Minibinder edits against the Calx-beta domain of adhesion G-protein coupled receptor V1

Our target is a Calx-beta domain from human adhesion G-protein coupled receptor V1. The site is a stretch of beta strands and adjoining loops, met by the strands of a 94-residue minibinder.

The target sequence: DLIILENDDPGGVFEFSPASRGPYVIKEGESVELHIIRSRGSLVKQFLHYRVEPRDSNEFYGNTGVLEFKPGEREIVITLLARLDGIPELDEHYWVVLS

The starting binder: SNHDDYEAEVIEGGDPNELGVVVRFNRPFRGAYAVVRKEPDVYRFRIYILAKSGIQYRPTVDIPASEGLSKKELVEKAIELLKELLEEVEEEEQ

Every structure here is predicted, and every effect on binding is computed from the modelled interface, not measured. Each trial edits the binder and is compared with the baseline, the best design so far.

Trial 1. We begin with E18I/Y48N. Binder E18 hydrogen-bonds to target S31, while Y48 lies against target I78 and T79 and hydrogen-bonds to V77 and T79. The pair is predicted to improve binding and becomes the baseline. I18 rests on S31, and N48 only grazes T79. The binder shifts, adding a backbone hydrogen bond from its G54 to target V66 and a bond from its Q56 to target Y50. This new seating may explain the gain, though we cannot credit either edit alone.

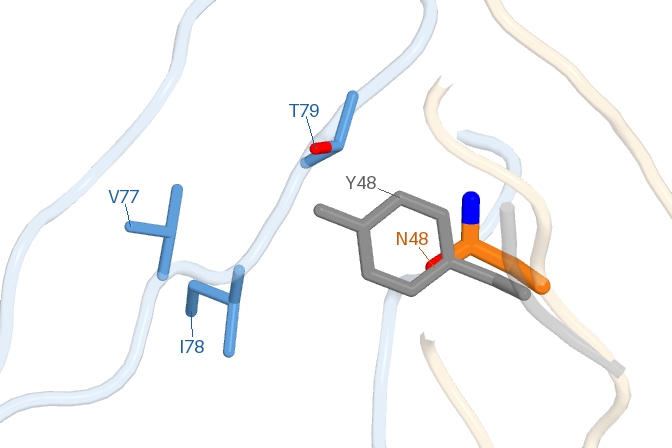
Y48N beside target V77, I78 and T79, with the old side chain gray, the new one orange and target residues blue. Only one of the repeated predictions is pictured each time, with dashes for its possible hydrogen bonds; the text follows the consensus of the predictions, so the two can differ.

Trial 2. Next comes E12V/Y33M. Binder E12 brushes target G29 and L84. Y33, on strand 3, presses against target Y61, G62 and L81 and hydrogen-bonds to the T79 backbone. The variant scores far below the baseline. No reliable binding arrangement emerges, plausibly because methionine supplies neither tyrosine's flat ring nor its hydroxyl, although E12V may contribute.

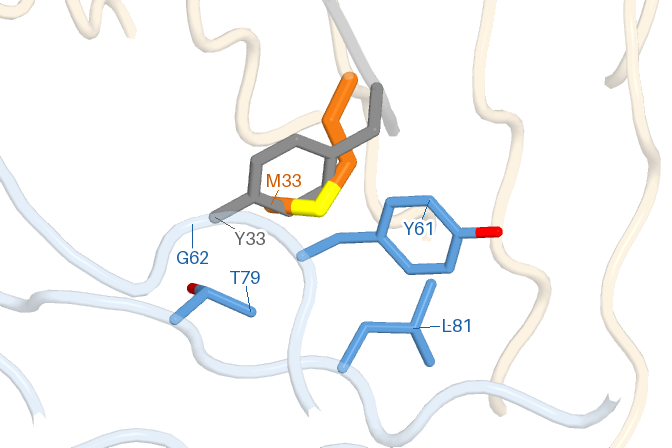
Y33M with target Y61, G62, T79 and L81.

Trial 3. In H3G/P16K/L50T, the first two edits fall in loops with no lasting target contact, and L50, on strand 4, skims target T64 and G65. The score is essentially unchanged, so the baseline stays. T50 still just reaches T64, suggesting that these side chains contribute little here.

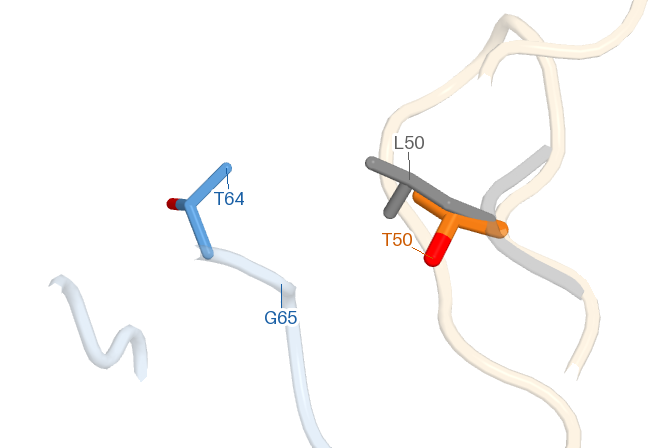
L50T near target T64 and G65.

Trial 4. Now consider I11V/D15N/F29I. Binder I11, on strand 1, sits against target Y61, L81 and L84. In the loops, D15 grazes target E30 and F29 has no steady partner. We get a slight predicted gain and carry all three edits forward. V11 keeps both leucines but leaves Y61, and the other positions behave as before, so the contacts do not explain the gain.

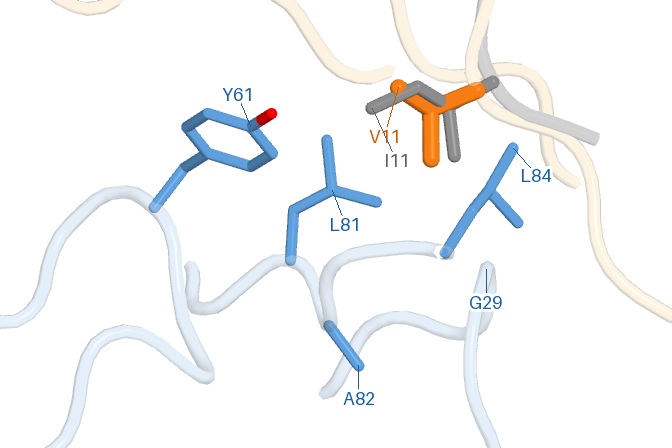
I11V among target G29, Y61, L81, A82 and L84.

Trial 5. P40K/R46Y changes a loop proline with no regular target contact and a strand 4 arginine that forms a salt bridge with target E33. The result is slightly inferior by the score and is set aside. Y46 lies against target E33 and T79 but cannot pair charges, and binder G13 loses its backbone bond to target G29. The new packing probably falls just short of repaying these losses.

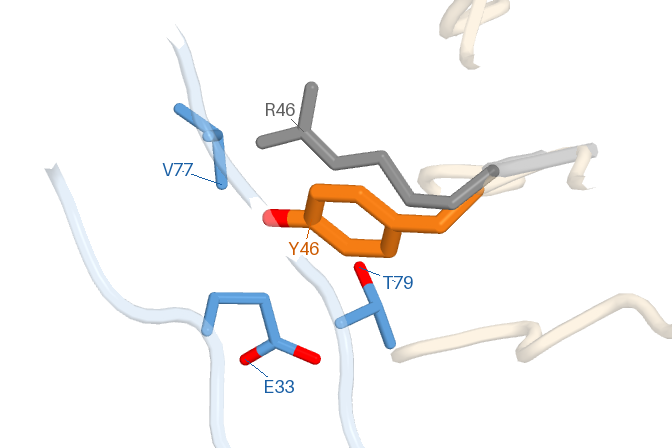
R46Y with target E33, V77 and T79.

Trial 6. With V11F/I18Q/G54V, we alter the binder's packing against target L81 and L84, its contact with S31, and the glycine bonded to the V66 backbone, respectively. The combination is predicted to impair binding and is dropped. F11 reaches target Y61, R83 and L84, Q18 hydrogen-bonds to G29 and S31, and V54 keeps the backbone bond. However, binder G13 loses its bond, and like charges approach: binder E9 to target D85, and binder R24 to target R83. Added bulk may be nudging the binder out of place.

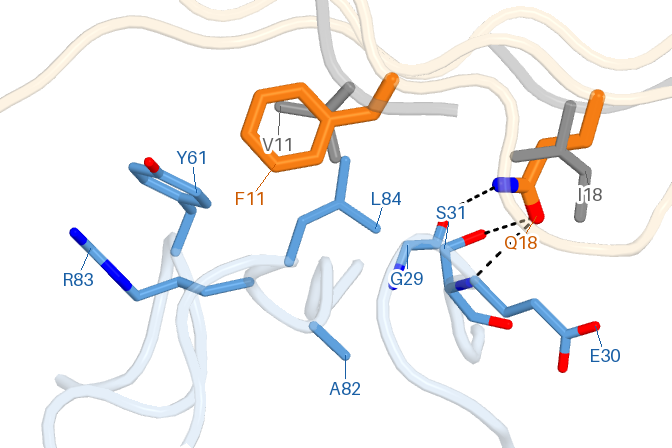
V11F and I18Q with target residues including G29, S31, Y61, R83 and L84.

Trial 7. Both positions in V22W/Y33V touch target Y61, and binder Y33 also meets G62, T79 and L81. The predicted loss is large, and the baseline holds. The binder can no longer be placed with confidence. Valine is probably too short to replace tyrosine, and tryptophan may crowd Y61, but we cannot separate these effects.

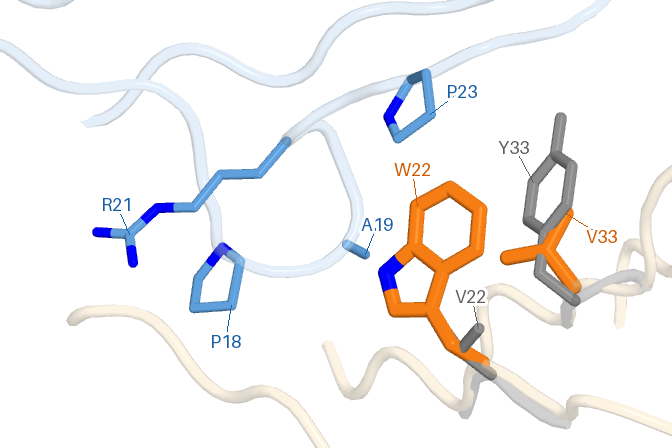
Y33V and V22W, with the old binder laid onto the new pose, near target P18, A19, R21 and P23.

Trial 8. G14E/R58L takes us to two binder loops. G14 has no consistent contact, while R58 lies along target L67 and I76 and hydrogen-bonds to the V77 backbone. This variant scores slightly above the baseline and replaces it. E14 forms a salt bridge with target K27, L58 retains I76, and binder R46 picks up packing against V77 and T79. The added charge pair is a plausible contributor, though it is not tested alone.

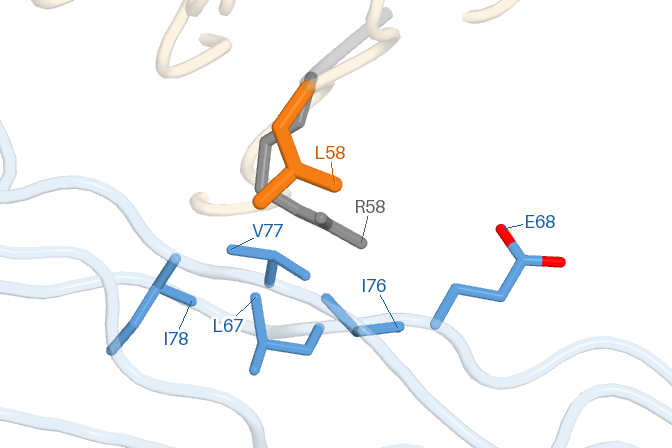
R58L with target L67, E68, I76, V77 and I78.

Trial 9. In Y33L/I55Q, leucine replaces the tyrosine facing target Y61, G62 and L81, and glutamine replaces a strand 5 isoleucine that now only brushes target F47 and V66. The design is far inferior by the score and is discarded. Its placement is too uncertain to read contacts from. I55Q may share the blame, but a hydrophobic side chain alone seems insufficient at binder position 33.

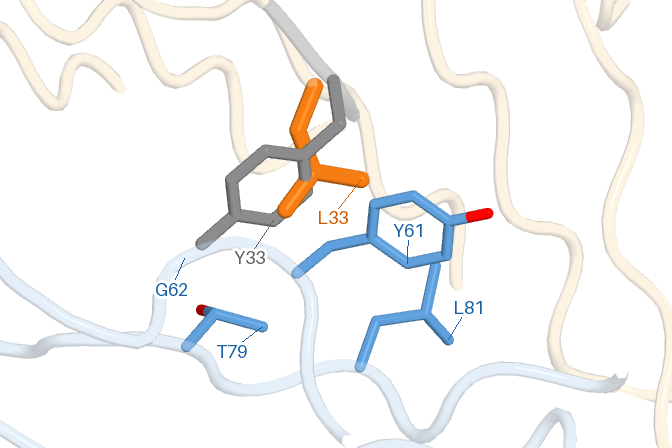
Y33L beside target Y61, G62, T79 and L81.

Trial 10. Take G13Q/V35L/G54Q. The binder's two glycines make backbone bonds to target G29 and V66, and V35, on strand 3, nestles against target S31, T79 and L81. The outcome is a predicted loss, so we keep the baseline. Q13 trades the G29 bond for bonds to target S31 and A82, L35 loses S31, and Q54 keeps its bond. Binder E9 again nears the like charge of target D85. Larger side chains may disturb a close fit.

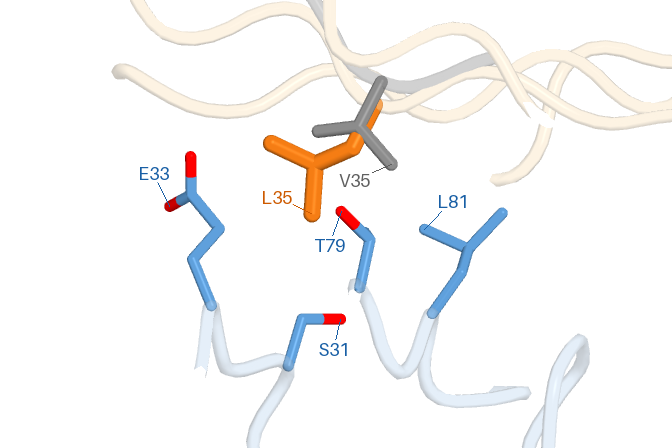
V35L with target S31, E33, T79 and L81.

Trial 11. We turn to L50N/Q56K. Binder L50 lightly touches target T64 and G65, while Q56, on strand 5, hydrogen-bonds to target Y50 and the backbones of T64 and V66. The pair scores below the baseline and is not kept. N50 bonds to the T64 backbone and K56 forms a salt bridge with target E68, but the glutamine's bonds are gone, as is the backbone bond of binder G13. The new charge pair seems a poor exchange for that network.

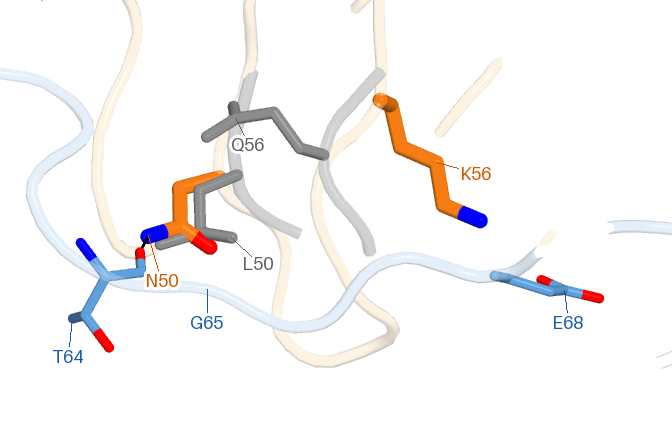
Q56K and L50N, with the old binder laid onto the new pose, beside target T64, G65 and E68.

Trial 12. N48Y/L50Q edits two strand 4 residues with only glancing contacts, N48 with target T79 and L50 with T64 and G65. The variant scores about level with the baseline, which stays. Y48 recovers its starting contacts with target V77, I78 and T79, and Q50 bonds to the T64 backbone. Binder V35 and R46 each lose some packing, which may offset this. Polar groups must also shed water to pair, so extra hydrogen bonds need not pay.

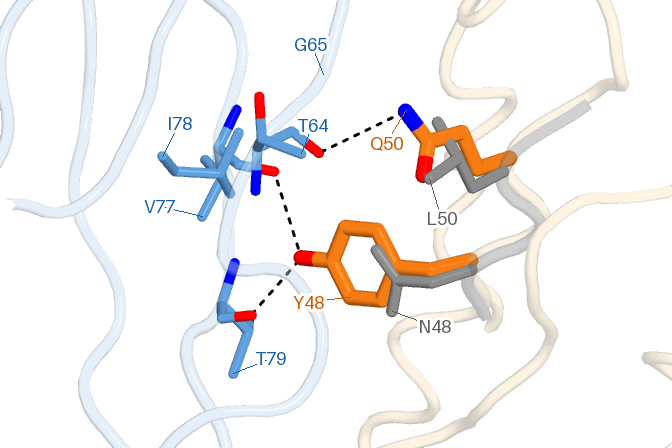
N48Y and L50Q with target T64, G65, V77, I78 and T79.

Trial 13. For I18L/L50E/L58R, recall that binder I18 rests on target S31, L50 skims T64 and G65, and L58 sits against I76. These edits are predicted to impair binding, and none is retained. L18 adds target E30, E50 leans on T64, and R58 regains its earlier contacts. Meanwhile binder R37 loses its bond to S31 and its salt bridge with target E33, which may outweigh the additions.

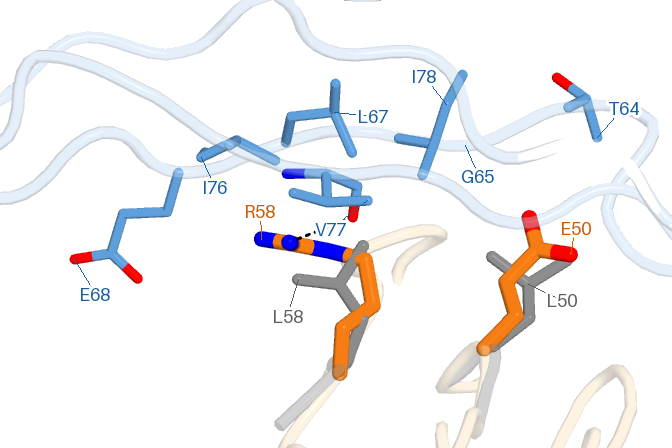
L58R and L50E with target residues including T64, L67, I76 and V77.

Trial 14. In E12S/R37Y, binder E12 scarcely reaches target G29 and L84, whereas R37, on strand 3, bonds to the target S31 backbone and pairs with E33. Predicted binding is about the same, leaving the baseline in place. S12 stays peripheral, and Y37 hydrogen-bonds to both S31 and E33. A neutral side chain can apparently serve here if it engages the same partners.

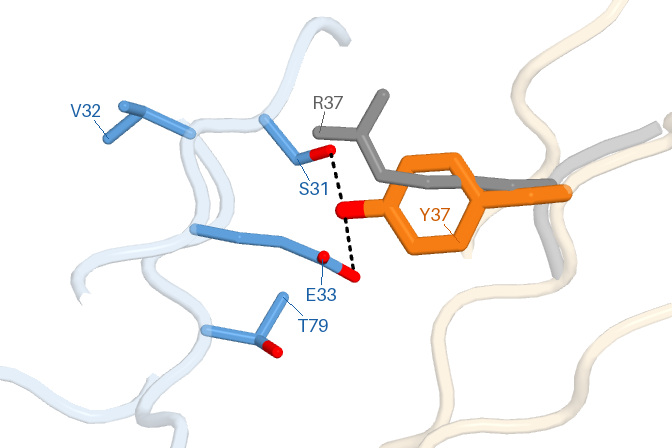
R37Y with target S31, V32, E33 and T79.

Trial 15. Y33N/R46Y replaces the binder ring lying against target Y61, G62 and L81, along with the arginine that meets target E33, V77 and T79. We see a large predicted loss and keep neither edit. There is no dependable model of the complex. Since R46Y accompanies only a slight loss in trial 5, Y33N is the likelier cause: asparagine can hydrogen-bond but lacks the ring's reach and surface.

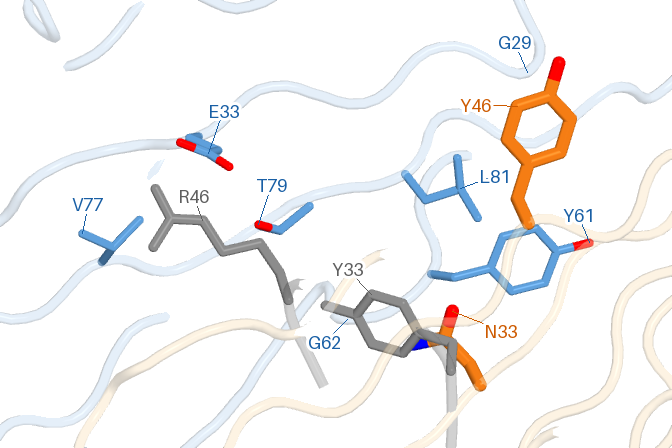
Y33N and R46Y with target residues including E33, Y61, G62, T79 and L81.

The best design overall comes from trial 8 and carries I11V/G14E/D15N/E18I/F29I/Y48N/R58L. It is far superior to the start by the score, and its interface is predicted with confidence.

Its sequence: SNHDDYEAEVVEGENPNILGVVVRFNRPIRGAYAVVRKEPDVYRFRINILAKSGIQYLPTVDIPASEGLSKKELVEKAIELLKELLEEVEEEEQ

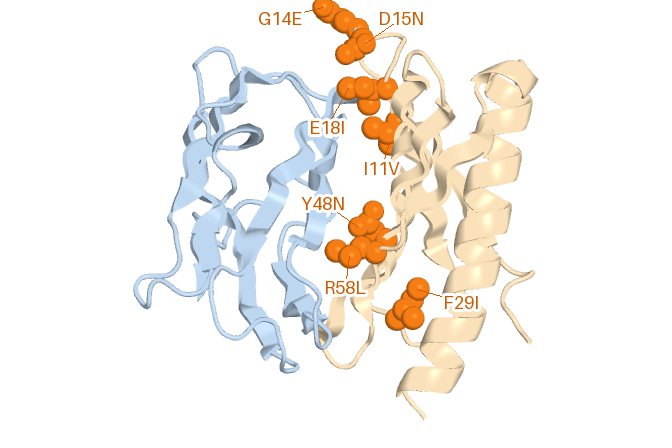
The whole final complex, with the target pale blue, the binder pale orange and side chains that differ from the start as orange spheres.

So what does this target want? Above all, the predictions favor tyrosine at binder position 33, covering target Y61, G62 and L81 while bonding to the T79 backbone. Every variant that replaces it scores far lower, though each carries a second edit. Around it, they favor modest hydrophobic side chains: valines at binder positions 11, 22 and 35, with I18 against target S31 and L58 against target I76.

They also favor polar anchors flanking that patch. Binder G13 and G54 pair with the target backbone, and Q56 ties into target Y50, T64 and V66. Binder E14 complements target K27, while R37 and R46 engage target E33, with tyrosine tolerated at 37. Binder position 48 appears less demanding. The predictions argue against adding bulk at several closely fitted positions together, bringing like charges near target R83 and D85, and gaining new contacts at the expense of these anchors.